# Side-chain changes in a minibinder against ribosome-binding factor A

Target, ribosome-binding factor A from Lentisphaerota (possibly a single domain): MKESLRMTRINELLQHEIATILEKIIDRESGCLVSVTEVNTTPDLRCAKVYISIFGSAESKKKYMKAVEKNRIYIQSLIASVIKIKYTPVLDFELDRRLEAGDKVLSIINDLDNDNPSNE

Starting minibinder, 70 residues: SPYSEEDIQDMVRVIQESQGISEEEARRMLQRIKHPELIEQYAEMARLGMRRLARQFVEQLGRVLAKAAQ

Predicted complex (target, then binder):
Amino acid sequence: MKESLRMTRINELLQHEIATILEKIIDRESGCLVSVTEVNTTPDLRCAKVYISIFGSAESKKKYMKAVEKNRIYIQSLIASVIKIKYTPVLDFELDRRLEAGDKVLSIINDLDNDNPSNE
Amino acid sequence: SPYSEEDIQDMVRVIQESQGISEEEARRMLQRIKHPELIEQYAEMARLGMRRLARQFVEQLGRVLAKAAQ
């Protein structure tokens, strides 16, 4: 129970700090919305899986995840400077695939934004 | 059912807060768009517990709708 509660607190801390870092250092396309939805850290604190939910086109998701991967070492160094835990975990970034579709909805929003300067 | 009246009410509240308009005006904006897919997308994100993402989505939608109403 206490170890489970400790891991919950570590995961919540990492989720918050990773989300903050990503917002500062990773550019995202206009209209692309990003959230860190879950972090699962191993009990030995050596690895953490980071789930990222993205509302955006398939291309935008791919581009964003590539940029995150390119910055992995830098992100890990920033975490090491702000979090006082025994180890800085190696981060494994993964797209949260539970969110099915953004492309159709994005098309609708773009049509509303672009086609209606005189619509009324 | 892909969405409920609670989902619509949540979206209305977010638009009302983010655009600084009345509940009635926000509700009219949603009614005029004729695209239930937008409400369904909100409902899906809310059901999955992606509440921050869902709110950001509605805030973005509200900005587009407010711009179109000018």

The site combines target strands carrying L33, V34, S35, S53 and F55, a loop around L99, and a helical stretch from K104 to D113. It is largely hydrophobic, with some polar and charged groups. The binder engages it mainly through helices 3 and 4. All structures and binding outcomes here come from computation rather than experiment.

## 1. R52->Q and Q60->F

Together, R52->Q and Q60->F in helix 4 are predicted to be beneficial. Q52 hydrogen-bonds to target S35, which arginine only grazed. F60 turns glutamine's marginal contact with target G31 and L33 into packing and also reaches I109, although binder F57 loses target V105. An aromatic ring plausibly suits this nonpolar patch, but either change could supply the gain. Both are carried forward.

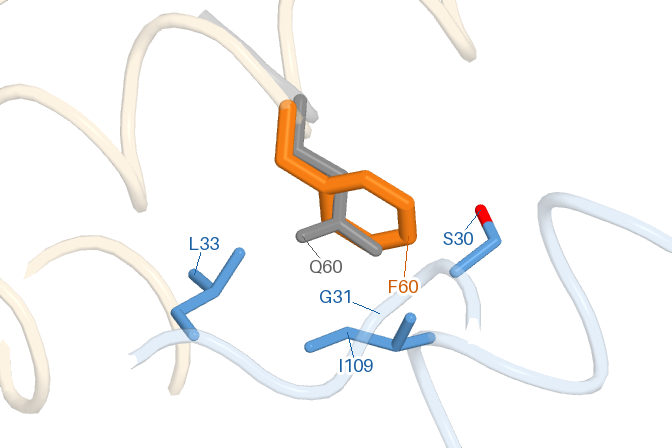
Q60->F beside target G31, L33 and I109, with the old side chain gray, the new one orange and target residues blue. Only one of the repeated predictions is pictured each time, with dashes for its possible hydrogen bonds; the text goes by what most predictions agree on, which may be fewer bonds.

## 2. F57->Y and K67->R

The variant adding F57->Y and K67->R in helix 4 ranks higher and becomes the best design so far. Y57 keeps the ring against target L33 and F55 while trading I109 for V105, and binder L61 and V64 pick up target I109. R67 forms a salt bridge with target D113, which lysine had been only brushing. The contributions of packing and charge pairing cannot be separated.

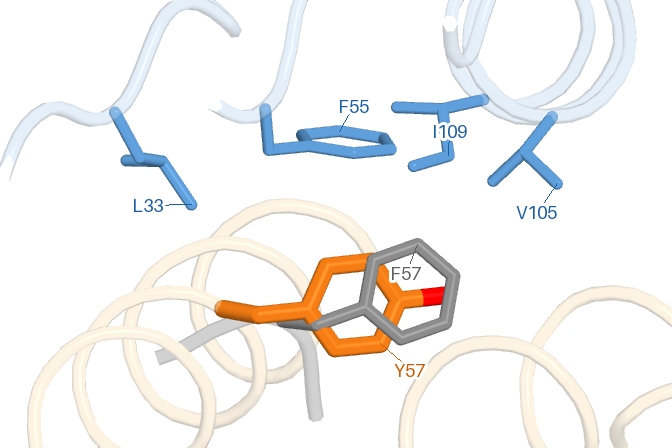
F57->Y with target L33, F55, V105 and I109.

## 3. Y57->V

Y57->V is predicted to be strongly deleterious. Tyrosine lies against target L33, F55 and V105, whereas the valine variant cannot be placed reliably on the target. A short, branched side chain probably cannot span the target's strands and helix as a ring does. Y57 stays.

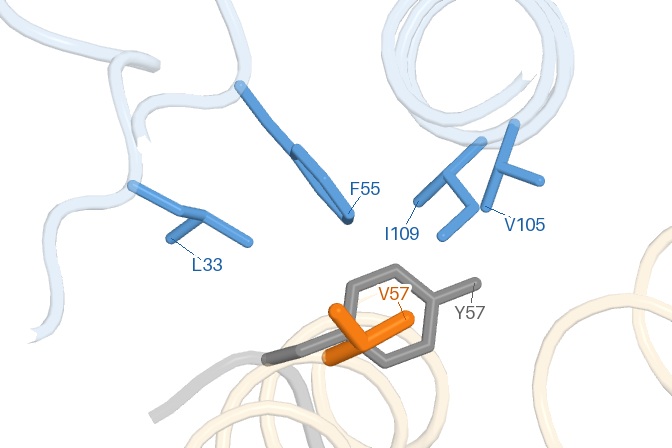
Y57->V with target L33, F55, V105 and I109.

## 4. V64->A

With V64->A in helix 4, the modelled interaction gets stronger. Valine rests on target I109, L112 and D113, while alanine only skims the first two. New contacts appear elsewhere: binder L53, F60 and A68 reach target I54, L106 and L112, respectively. The smaller side chain may let the whole helix settle more closely. A64 joins the best design so far.

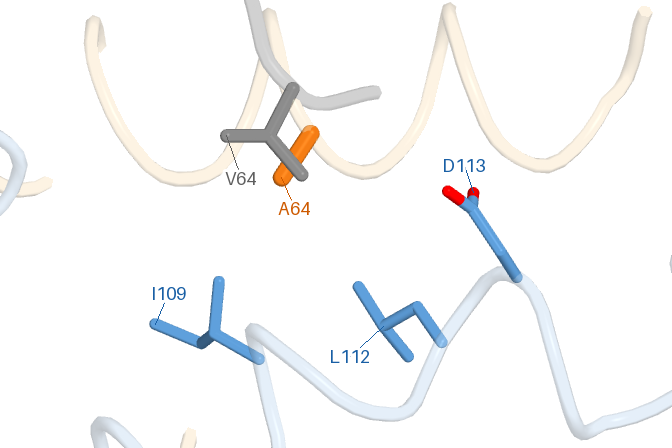
V64->A beside target I109, L112 and D113.

## 5. Q41->T and M45->I

Combining Q41->T and M45->I in helix 3 is expected to reduce affinity greatly. Position 41 still meets target F55 and V105, and position 45 still meets target F55 and L99, so these contacts do not explain the drop. Elsewhere, binder M50 leaves target S53 and D96, and binder Q52 loses its hydrogen bond. Beta-branched residues, less suited to helices, may shift the fit. Neither change is kept.

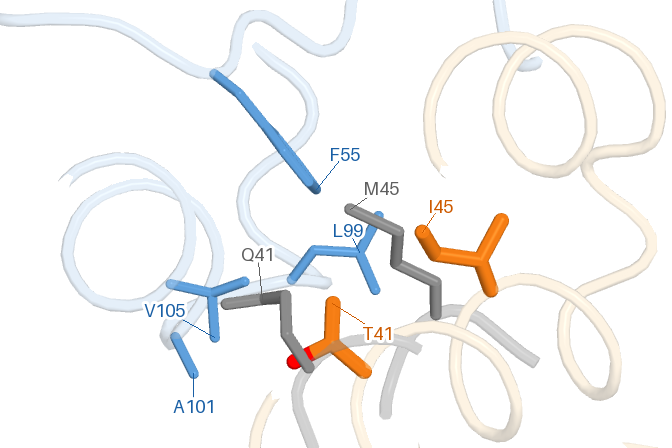
Q41->T and M45->I with target F55, L99, A101 and V105.

## 6. R32->N and Q56->L

The pair R32->N and Q56->L is predicted to be neutral. Position 32, in helix 2, has no stable target contact with either side chain. In helix 4, L56 still lies on target L33 but cannot make glutamine's hydrogen bond to the V34 backbone. A new bond from the binder's A68 backbone to target N116 may compensate. The best design so far is unchanged.

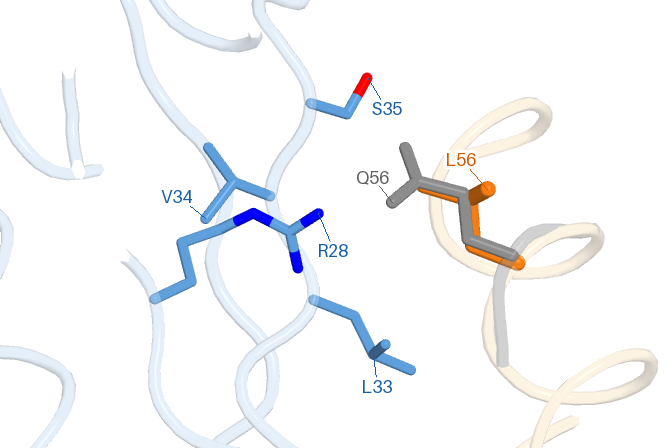
Q56->L near target L33, V34 and S35.

## 7. L53->M

The helix 4 variant L53->M ranks far lower and is discarded. Leucine sits across the target strands, contacting L33, V34, S35, S53, I54 and F55. Methionine keeps most of these but exchanges target F55 for L99, and the hydrogen bonds from binder Q52 and Q56 disappear. Both side chains are hydrophobic, which suggests that shape matters here.

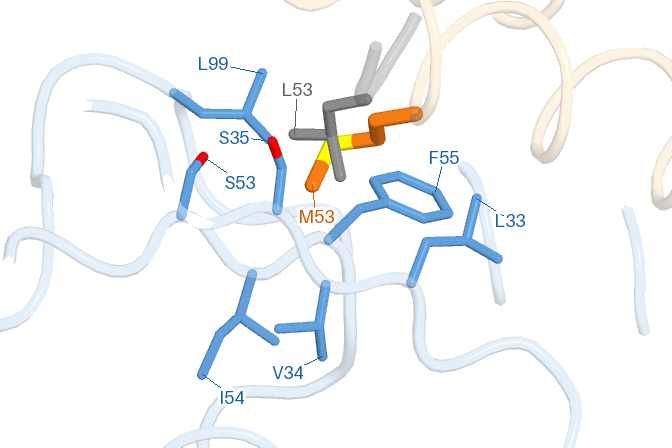
L53->M among target L33, S35, F55 and L99.

## 8. Q56->L and A69->P

With Q56->L and A69->P, predicted binding stays about the same. L56 again keeps target L33 and gives up the bond to V34, suggesting that this bond is dispensable. Position 69, at the end of helix 4, has no lasting target contact before or after, and proline probably has little helix left to disrupt. Neither change is adopted.

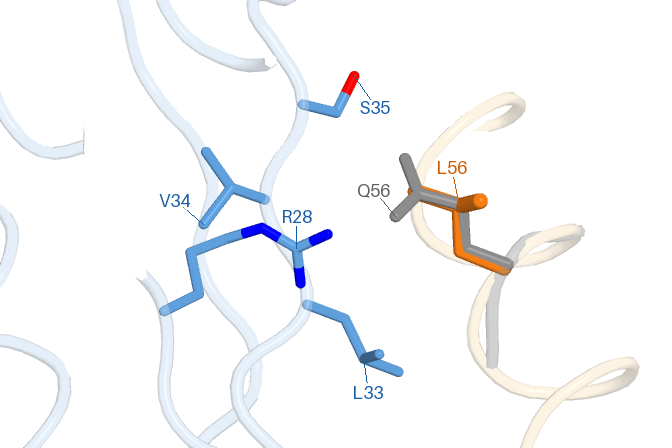
Q56->L with target R28, L33, V34 and S35.

## 9. E37->K and F60->R

A variant carrying E37->K and F60->R is predicted to bind far worse. In helix 3, E37 forms a salt bridge with target K104 and lies against I108; lysine loses both and meets V105 instead. R60 makes only glancing contact with target G31, L106 and N110, in place of the ring's hydrophobic packing. Charge repulsion and lost packing may both contribute, and the pair is dropped.

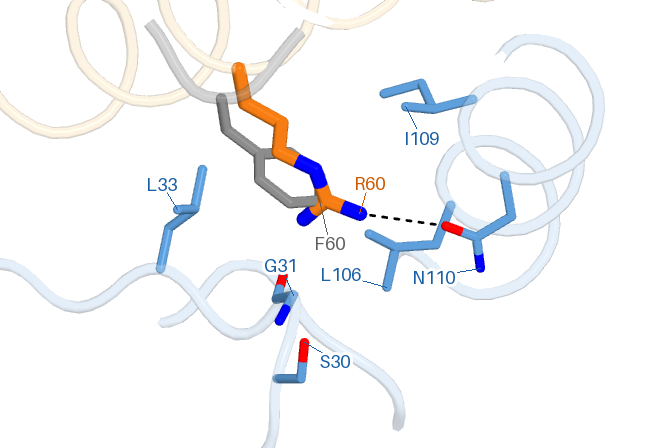
F60->R near target G31, L33, L106, I109 and N110.

## 10. E37->D and L53->F

The modelled interaction gets much weaker with E37->D and L53->F. D37 preserves the salt bridge to target K104 but no longer packs against that residue. F53 retains leucine's partners and adds target L99, yet binder M50 loses target S53 and D96, and binder Q52 loses its bond to target S35. The bulkier ring may displace its neighbours, though the shorter acid could also be responsible. Neither is retained.

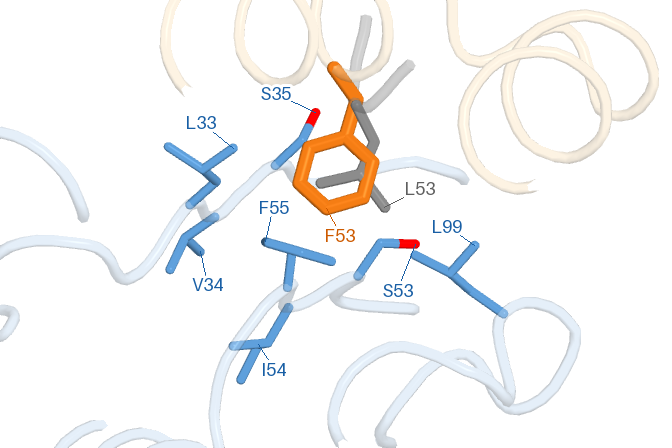
L53->F among target L33, S35, S53, F55 and L99.

## 11. F60->K and A68->H

F60->K with A68->H ranks lower and is not carried forward. Near the end of helix 4, H68 keeps alanine's contact with target L112, hydrogen-bonds to its backbone and reaches D115. K60, however, only brushes target G31, L33 and L106 and loses I109. The lost aromatic packing plausibly outweighs what histidine adds.

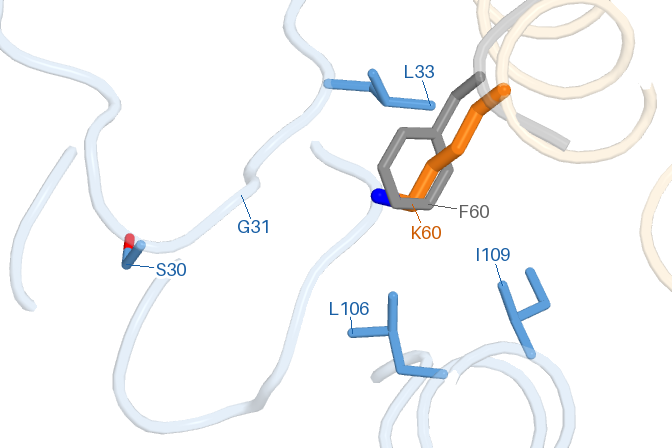
F60->K beside target G31, L33, L106 and I109.

## 12. E37->K and L53->I

E37->K and L53->I are jointly predicted to be highly deleterious. K37 forfeits the salt bridge to target K104 and scarcely reaches V105 and I108. I53 loses target V34 and S53, perhaps because branching nearer the backbone covers the strands less well. Either change could account for the result, and both are set aside.

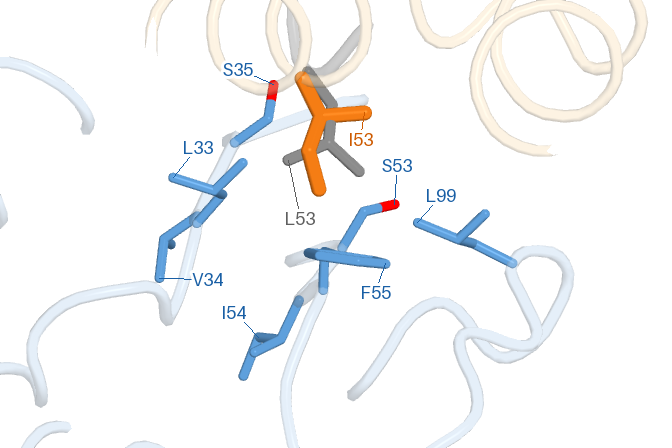
L53->I with target L33, V34, S53 and F55.

## 13. E37->R and F60->N

Introducing E37->R and F60->N is expected to reduce affinity sharply. No dependable bound arrangement emerges, so the new contacts are unknown. Chemically, the pair puts a positive charge where glutamate paired with target K104, and a small amide where the ring covered target L33, L106 and I109. The best design so far stands.

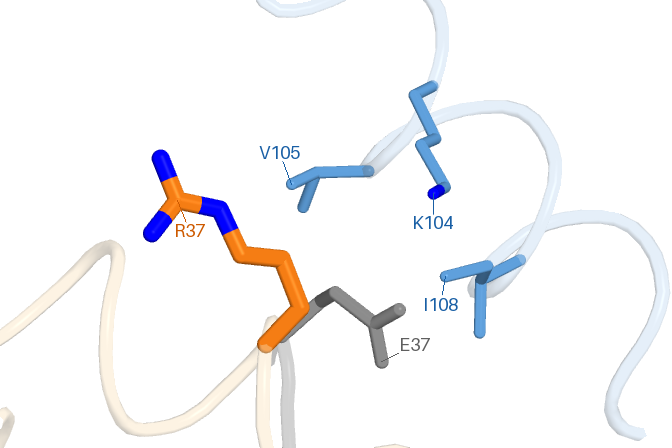
E37->R, laid onto the earlier design's pose, with target K104, V105 and I108.

## 14. E37->D and L65->M

The combination of E37->D and L65->M ranks far lower and is not kept. D37 holds the salt bridge to target K104 but loses glutamate's packing against K104 and I108. In helix 4, M65 only grazes target L112, on which leucine rested. Charge alone may be insufficient at position 37, although the second change leaves this uncertain.

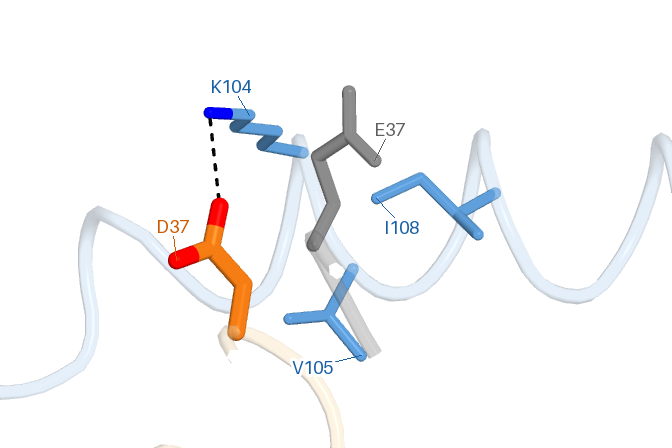
E37->D beside target K104, V105 and I108.

## 15. E37->K and Q56->N

With E37->K and Q56->N, the design is predicted to bind much worse. The salt bridge to target K104 is again absent. The shorter N56 loses the backbone hydrogen bond and makes only faint contact with target L33 and V34. Since the L56 variants tolerate losing that bond, charge reversal or reduced packing is the likelier cause. Both changes are discarded.

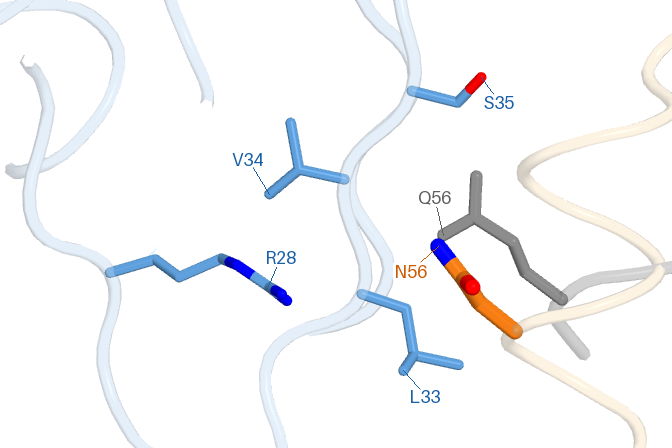
Q56->N near target L33, V34 and S35.

## 16. H35->F and F60->L

H35->F together with F60->L makes the modelled interaction far weaker, and neither is kept. Beforehand, the binder's loop residue H35 lies on target I108, and F60 covers target G31, L33, L106 and I109. The variant's placement is too uncertain to assign contacts. Leucine may be too small to replace the ring, or phenylalanine may disturb the loop.

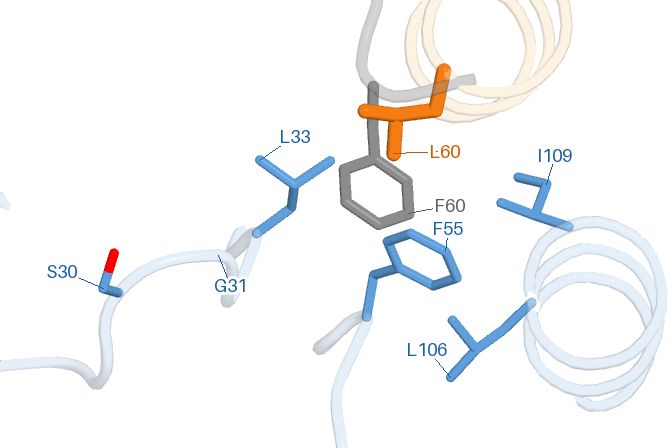
F60->L with target G31, L33, L106 and I109.

## Final design and target preferences

Variant 4 is the best overall, carrying R52->Q, F57->Y, Q60->F, V64->A and K67->R. It ranks far above the start, and its interface is predicted with confidence.

Final sequence: SPYSEEDIQDMVRVIQESQGISEEEARRMLQRIKHPELIEQYAEMARLGMRQLARQYVEFLGRALARAAQ

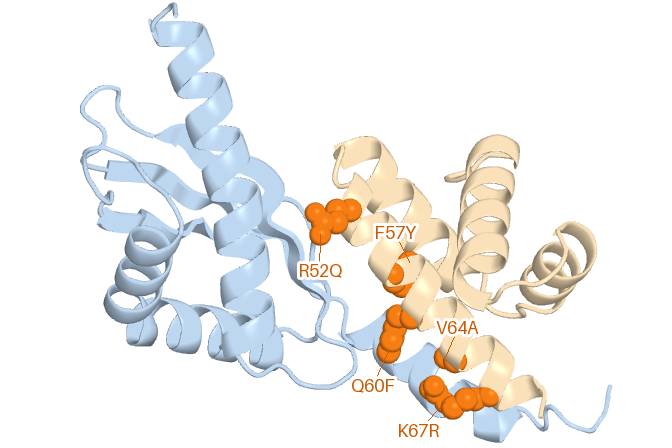
The final complex, with the target pale blue, the binder pale orange and side chains that differ from the start as orange spheres.

The predictions favor a closely fitted hydrophobic face on binder helix 4: leucine at 53 across the target strands, an aromatic ring at 57 against target L33, F55 and V105, and phenylalanine at 60 against target L33, L106 and I109. At 64, small alanine is preferred to valine. Single changes support the preferences at 53, 57 and 64, while the case for F60 rests on paired changes.

Around this core, the favored design has E37 paired with target K104, Q41 and M45 on target F55, and Q52 hydrogen-bonded to target S35. Binder position 56 tolerates leucine. The salt bridge from binder R67 does not persist in the final model, so its value is uncertain.

The predictions argue against valine at 57 and methionine at 53. With the caution due to paired changes, they also disfavor isoleucine or phenylalanine at 53, a positive or shortened side chain at 37, charged or smaller residues at 60, and beta-branching at both 41 and 45.